Scientist: The target is a LIM zinc-binding domain-containing protein from Schistosomatidae.

Target sequence: MPFTPAKVEKCVRCDKSVYAAERMEAGGNIWHKRCFCCSKCDMLLNLNNYNQSDRVLYCKKHFQEEVLAKIPKLQSNF

Starting nanobody sequence: DVQLVESGGGLVQAGGSLRLSCAASGFTFSDYNMYWGRQAPGKGREWVSFISASGNLTAYASSVKGRFTISRDNAKNTLYLQMNNLKPEDTALYYCAKDRYGGRVGDLDSWGQGTQVTVSS

Co-folded model of the target and the binder:
């Protein structure tokens, strides 16, 4: 019988182990389903409504306020 | 290898419409926020539009709001820009771009060669 332990992935939000039944992969990162929520208001998110910048999750309202409002000031990046 | 390939540009009369496409390959398209930018002759590059990875949120430069619509089809790895009521000022090379993996909105790491849009008066 193999004794090599399985790799343990950690949730980006809480930094605790994530196992298959609770695993959410989105935006290039791994999360607990319960941790997949807006960083400002804790609204639960899903693959159809999440928004991400710098590994931080936002609902639509807070993404607009915290992230997208700054895009015009980032014109030189384009 | 990341590739972004724009198409759908051309010559159009003022008031007309065009639909641009950006075919993406070499990365997991649905993980990334996507952008349209443009570069007019003799000018610097300009942000045009943003769409989130899930497609649930969009944003536009003030010069195009109400006339342009960004969309994406994650099953087809394709980004779109519907351009209506085109003006001569919209004449530019249009390109799509993506964020760096895990980066901030606006930290772009890849863009295509672009597709030319020319609007005659």
């Amino acid at each position: 019988m193999p004794f090599t332990p399985a790799k343990v992935e950690k949730c980006v939000r809480c930094d605790k182990s994530v196992y298959a039944a609770e695993r959410m992969e989105a935006g290039g990162n791994i999360w607990h389903k319960r941790c997949f929520c807006c960083s400002k208001c804790d609204m639960l998110l899903n693959l159809n409504n999440y928004n991400q910048s710098d590994r931080v999750l936002y609902c639509k309202k807070h993404f607009q306020e915290e992230v997208l409002a700054k895009i015009p000031k980032l014109q030189s990046n384009f | 290898d990341v590739q972004l390939v724009e198409s759908g540009g051309g010559l159009v009369q003022a008031g007309g419409s065009l639909r641009l496409s950006c075919a993406a390959s070499g990365f997991t398209f649905s993980d990334y926020n996507m952008y349209w930018g443009r570069q007019a002759p003799g000018k610097g590059r300009e942000w045009v539009s943003f769409i989130s990875a899930s497609g649930n949120l969009t944003a536009y430069a003030s010069s195009v709001k109400g006339r342009f619509t960004i969309s994406r089809d994650n099953a087809k790895n394709t980004l779109y820009l519907q351009m209506n009521n085109l003006k001569p000022e919209d004449t530019a090379l249009y390109y799509c771009a993506k964020d760096r993996y895990g980066g901030r909105v606006g930290d772009l790491d890849s863009w295509g060669q672009g597709t030319q849009v020319t609007v005659s008066s």

All structures and binding effects here are computational predictions, not laboratory measurements.

What happens when the binder takes F50→E and S54→D?

Colleague: Predicted affinity decreases sharply. In the binder's CDR2 loop, F50 rests against the target's hydrophobic F63, L68 and I71, while S54 only grazes target L47, N48 and Y50. The variant has no reliable binding pose. Burying a charge in that oily patch is a likely cost, though the two mutations are not separated.

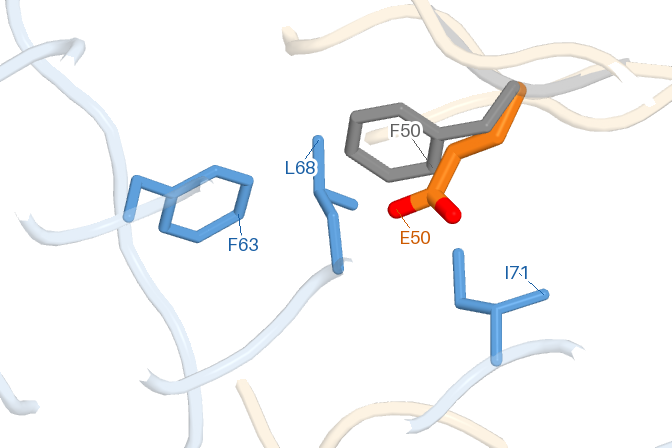
F50→E is laid onto the earlier pose near target F63, L68 and I71, with the old side chain gray, the new one orange and target residues blue. Each close-up shows one of several predicted models, with close polar atoms joined by dashes; only those that persist from model to model count as bonds in the text.

Scientist: What about N56→Q with L108→H?

Colleague: Computed binding goes down. In the starting design, still the current lead, CDR2's N56 hydrogen-bonds to the backbone of target N49, and CDR3's L108 lies against target F78. A longer amide might overshoot its partner, and histidine is more polar than leucine, but the new contacts are uncertain.

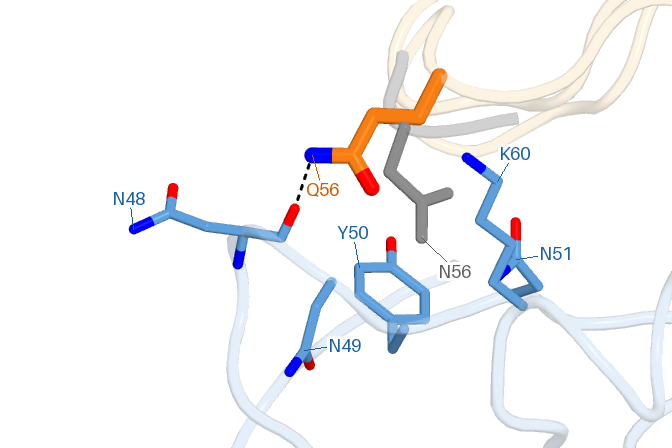
N56→Q is shown near target N49, Y50 and N51.

Scientist: And G103→E with R104→E, in CDR3?

Colleague: Predicted affinity decreases greatly. Binder G103 shares a backbone-to-backbone hydrogen bond with target D54, and binder R104 leans on that same aspartate. The variant cannot be placed with confidence, plausibly because the glutamates bring negative charge beside an acidic residue.

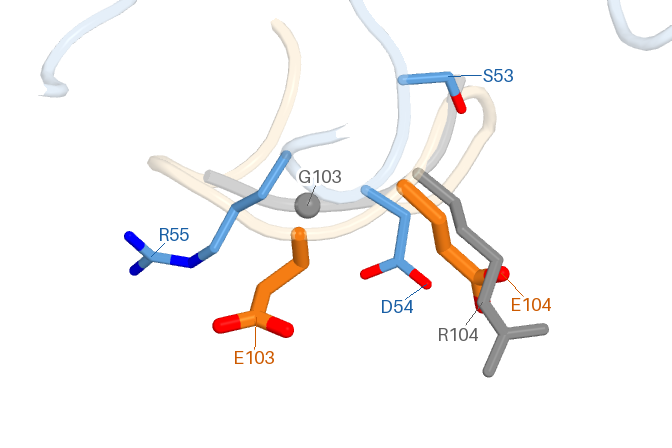
G103→E and R104→E are overlaid on the earlier pose beside target S53, D54 and R55.

Scientist: What does G102→L do?

Colleague: Computed binding holds about steady. This CDR3 glycine skims target D54 and R55, whereas leucine settles against target G28 and R55. There seems to be room for a side chain, but the added contact brings no clear benefit, so the current lead stays.

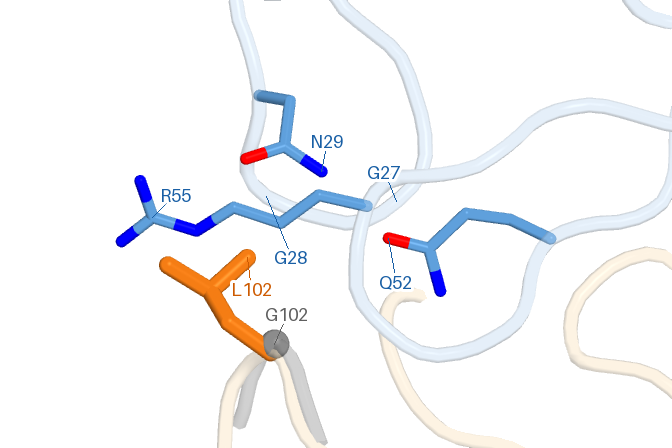
G102→L appears with target G28, N29 and R55.

Scientist: How does G106→H fare?

Colleague: Predicted affinity decreases. The backbone of binder G106 hydrogen-bonds to target N77, and with histidine no dependable pose emerges. This part of CDR3 may need glycine's small size or its unusual backbone freedom.

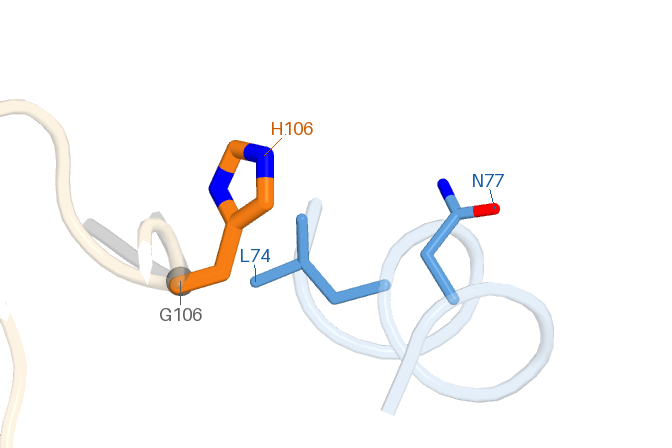
G106→H is drawn beside target L74 and N77.

Scientist: What about S54→A, in CDR2?

Colleague: Predicted affinity is essentially unchanged. Serine's faint contact with target L47, N48 and Y50 gives way to no consistent contact, suggesting that its hydroxyl contributes little. The mutation is not kept.

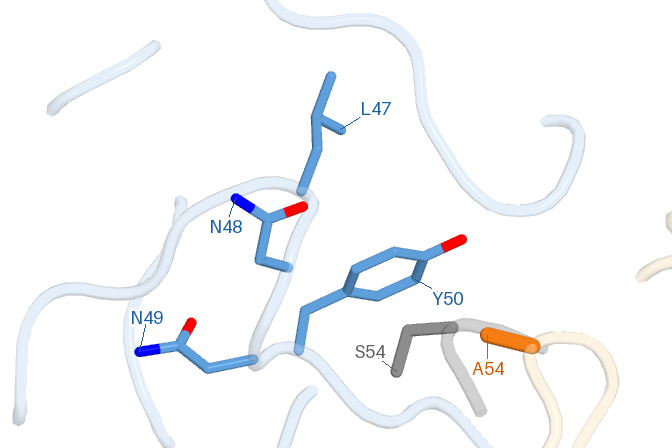
S54→A is shown with target L47, N48 and Y50.

Scientist: And V105→Q, in CDR3?

Colleague: Computed binding goes down. Binder V105 nestles among target S53, F63, V67 and I71, and its backbone hydrogen-bonds to that serine. The variant's placement is uncertain, but a longer, polar side chain probably suits this largely hydrophobic site poorly.

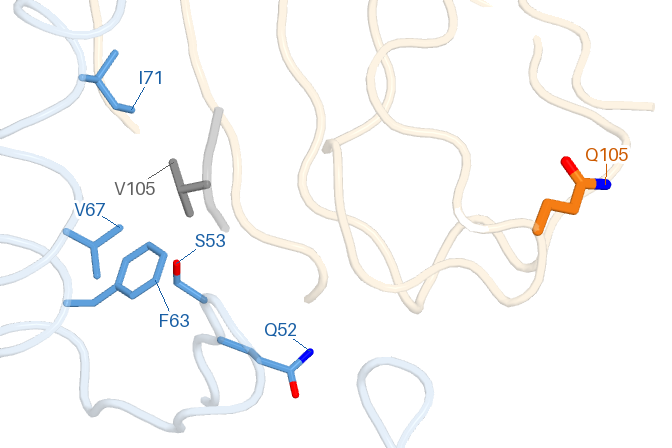
V105→Q is laid onto the earlier pose among target S53, F63, V67 and I71.

Scientist: What comes of pairing S52→T with G103→H?

Colleague: The pair decreases predicted affinity. Binder S52, in CDR2, only brushes target N51, while binder G103 makes the backbone bond to target D54. A bulky ring could disturb that close approach, but without a trustworthy pose or separate variants, neither mutation can be blamed.

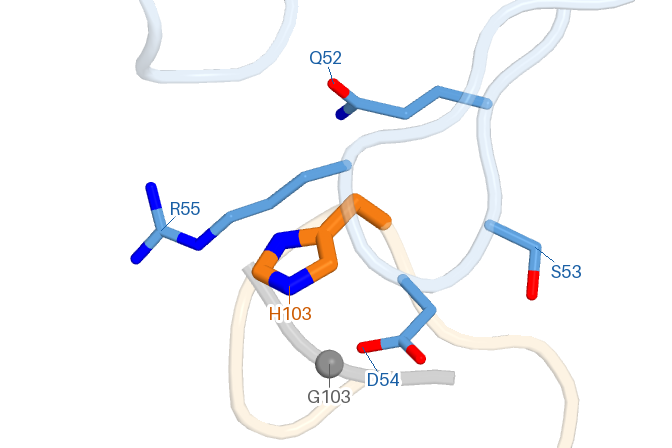
G103→H is overlaid on the earlier pose near target S53, D54 and R55.

Scientist: How about N33→S with L108→I?

Colleague: Computed binding goes down, and the pose is unresolved. In the current lead, CDR1's N33 lightly touches target Q52, and binder L108 meets target F78. Isoleucine is also hydrophobic but branches nearer the backbone, so shape may matter, or the cost may come from shortening binder N33.

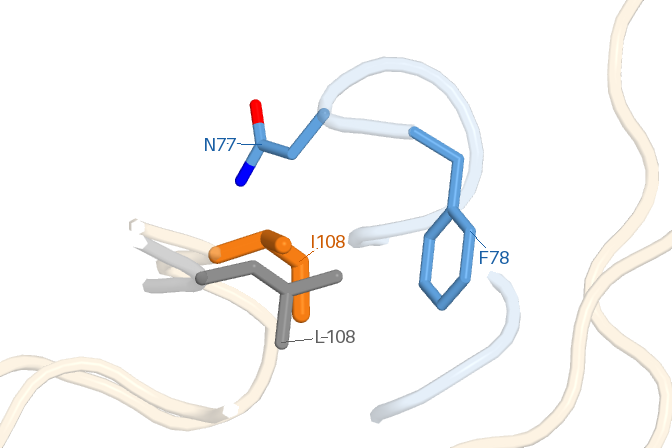
L108→I appears beside target N77 and F78.

Scientist: What does F50→W do?

Colleague: Predicted affinity decreases steeply. Phenylalanine fits against target F63, L68 and I71, whereas tryptophan yields no reliable pose. Being aromatic is apparently not enough, and the larger ring system may crowd the patch.

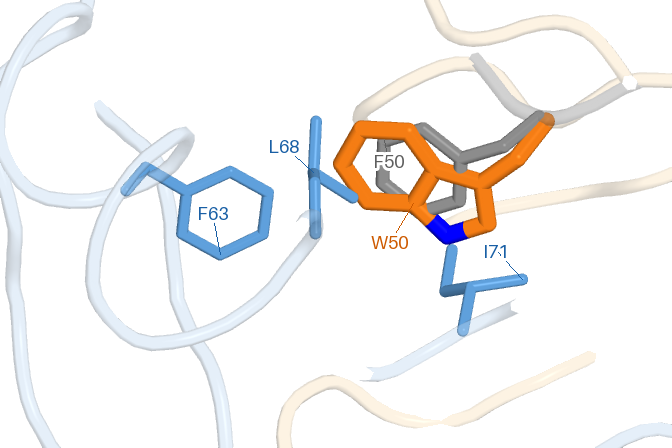
F50→W is laid onto the earlier pose against target F63, L68 and I71.

Scientist: And L57→I, in CDR2?

Colleague: Computed binding stays about level. Leucine contacts target N51, K60, F63 and L68, and isoleucine retains all but L68. That contact therefore looks dispensable from this position. The starting design remains the current lead.

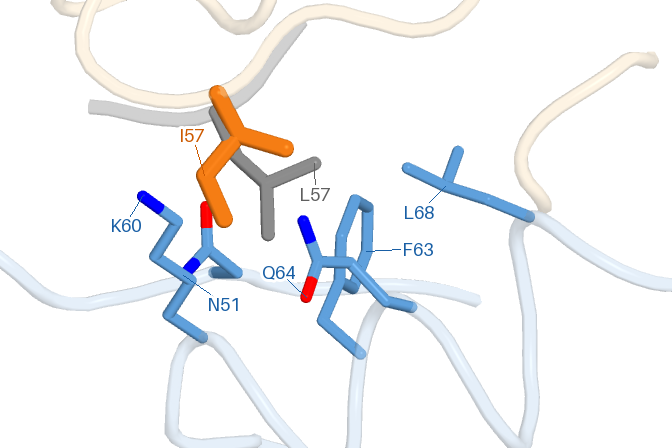
L57→I is shown with target N51, K60, F63 and L68.

Scientist: What about S54→Q together with L57→S?

Colleague: Predicted affinity increases greatly, and this variant becomes the current lead. Binder Q54 rests against target Y50, which serine hardly reaches. Binder S57 gives up leucine's contacts with target K60 and L68, keeps F63, and now hydrogen-bonds to target N51. A small hydroxyl may suit this boundary between polar and oily surface, while glutamine supplies reach. How the gain divides between them is unknown.

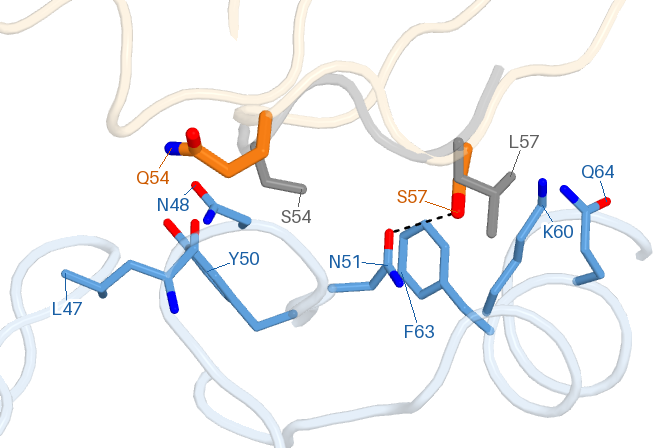
L57→S and S54→Q are drawn near target Y50, N51, K60 and F63.

Scientist: On that background, what does D31→Y do?

Colleague: Computed binding goes up. In CDR1, aspartate simply sits against target G27. Tyrosine covers target G27 and G28 and hydrogen-bonds to target E25. Glycines leave their backbone exposed, which probably suits a flat ring, and removing a negative charge near that glutamate may also help. Y31 joins Q54 and S57 in the current lead.

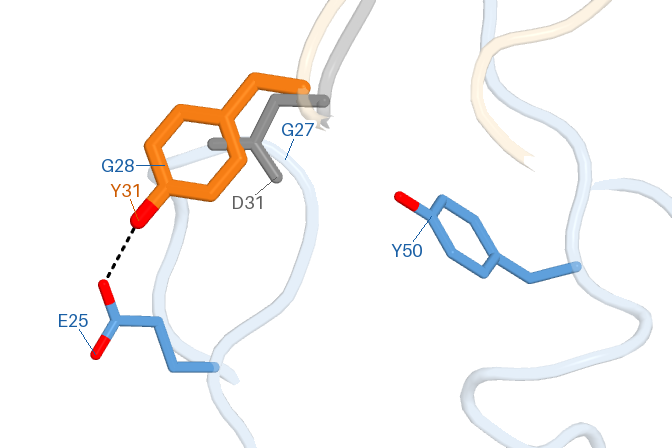
D31→Y appears with target E25, G27 and G28.

Scientist: How does F50→N with L108→I fare?

Colleague: There is a large decrease in predicted affinity, with no convincing pose. The binder loses the ring that meets target F63, L68 and I71, and reshapes the side chain beside target F78. A small, polar asparagine is probably a poor substitute for phenylalanine, although L108→I may share the cost.

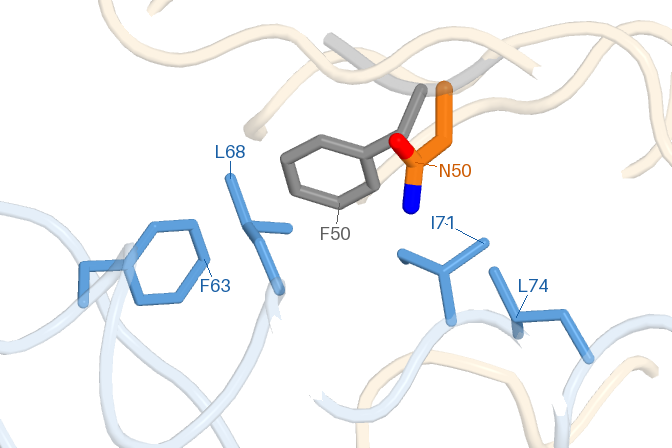
F50→N is shown near target F63, L68 and I71.

Scientist: And D107→K, in CDR3?

Colleague: Computed binding goes down. Aspartate has no persistent target contact, and lysine only grazes target N77. The contacts do not explain this result.

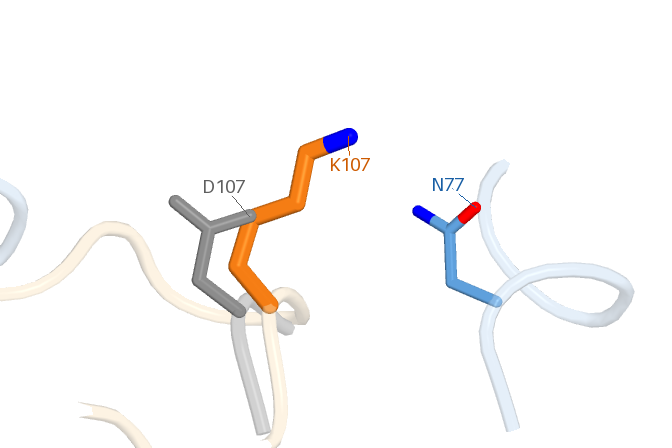
D107→K is drawn beside target N77.

Scientist: What happens with V105→L?

Colleague: Predicted affinity decreases sharply. Leucine keeps the backbone hydrogen bond to target S53 and still meets V67 and I71, but no longer fits against target S53 and F63. Other contacts of the current lead vanish too: binder W47 leaves target P72, and binder N56 loses its packing against target N49 and its hydrogen bond to target N51. One extra carbon may be enough to shift the whole binder.

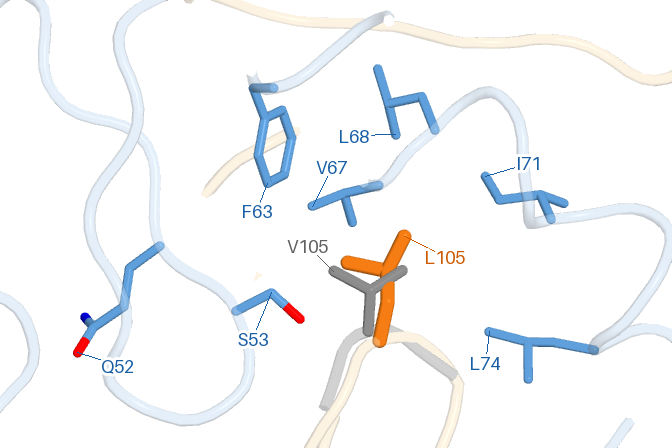
V105→L appears among target S53, F63, V67 and I71.

Scientist: What about V105→E with G106→N?

Colleague: Computed binding goes far down, and the binder cannot be placed reliably. In the current lead, V105 occupies its site by target F63, V67 and I71, while binder G106 now only skims target N77 and F78. Burying a charge and restricting the loop could both contribute, consistent with the earlier single mutations at these positions.

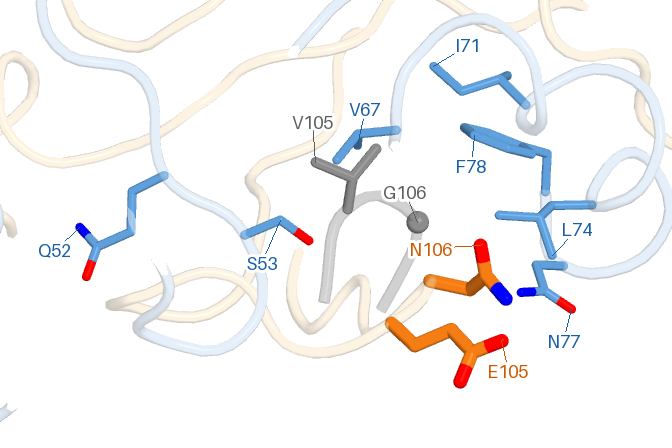
V105→E and G106→N are overlaid on the earlier pose near target V67, I71, N77 and F78.

Scientist: What does Q54→F do?

Colleague: It decreases predicted affinity. Glutamine lies against target Y50, whereas phenylalanine makes only glancing contact with target L47 and Y50. The flexible side chain seems to find a fit that the rigid ring cannot.

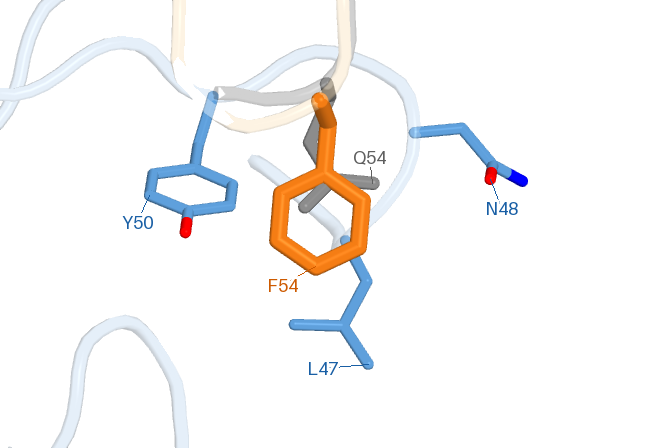
Q54→F is shown with target L47, N48 and Y50.

Scientist: And Y31→S with R104→S?

Colleague: Computed binding goes down a long way. Binder S31 merely brushes target G27, losing tyrosine's contact with target G28 and its hydrogen bond to E25. Binder S104 scarcely reaches target S53 and D54, where arginine rests against the aspartate. A new hydrogen bond from binder framework residue R45 to the backbone of target F78 does not compensate. Either shortened side chain, or both, could account for the loss.

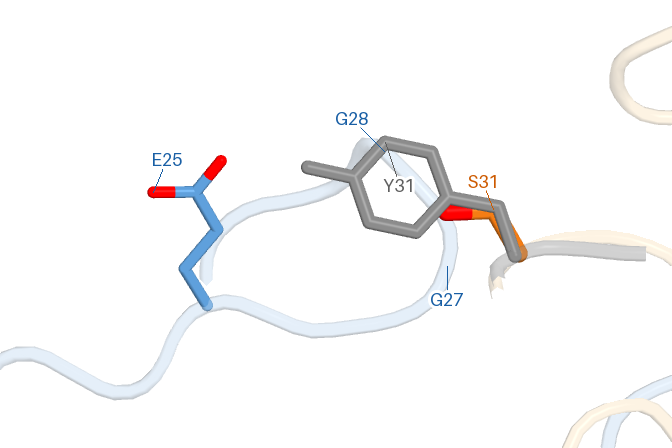
Y31→S is drawn beside target E25, G27 and G28.

Scientist: Which design is best overall?

Colleague: The one carrying D31→Y, S54→Q and L57→S. Its predicted affinity is far above that of the start, and its interface is modelled with confidence.

Final sequence: DVQLVESGGGLVQAGGSLRLSCAASGFTFSYYNMYWGRQAPGKGREWVSFISAQGNSTAYASSVKGRFTISRDNAKNTLYLQMNNLKPEDTALYYCAKDRYGGRVGDLDSWGQGTQVTVSS

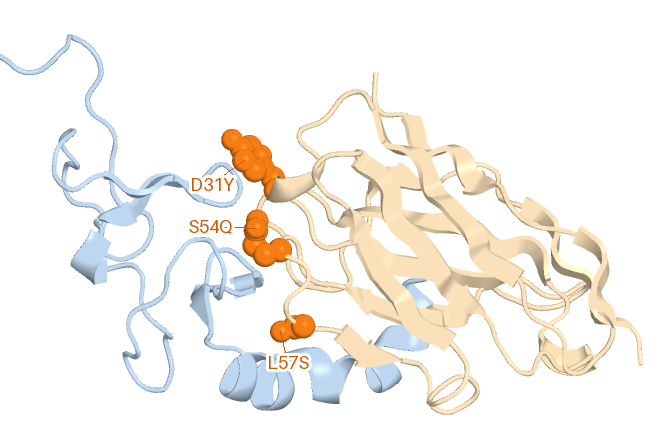
The whole final complex shows the target in pale blue and the binder in pale orange, with side chains that differ from the start as orange spheres.

Scientist: So what does this target want from a binder?

Colleague: The predictions favor a closely fitted hydrophobic center, with binder F50 and V105 against the patch formed by target F63, V67, L68 and I71. Alongside it, binder Y35, R45, W47 and L108 gather around target F78.

Around that center, they favor side chains that pack or hydrogen-bond against more polar surface: tyrosine at binder position 31 for target E25, G27 and G28, and a flexible glutamine at 54 together with a small serine at 57 for target Y50 and N51. They also support keeping binder N56 by target N49, and binder G103 and R104 by target D54, although that evidence comes from paired mutations.

They disfavor larger or polar replacements at binder positions 50 and 105, acidic residues facing target D54, phenylalanine at binder 54, lysine at 107, and giving up the glycine at 106.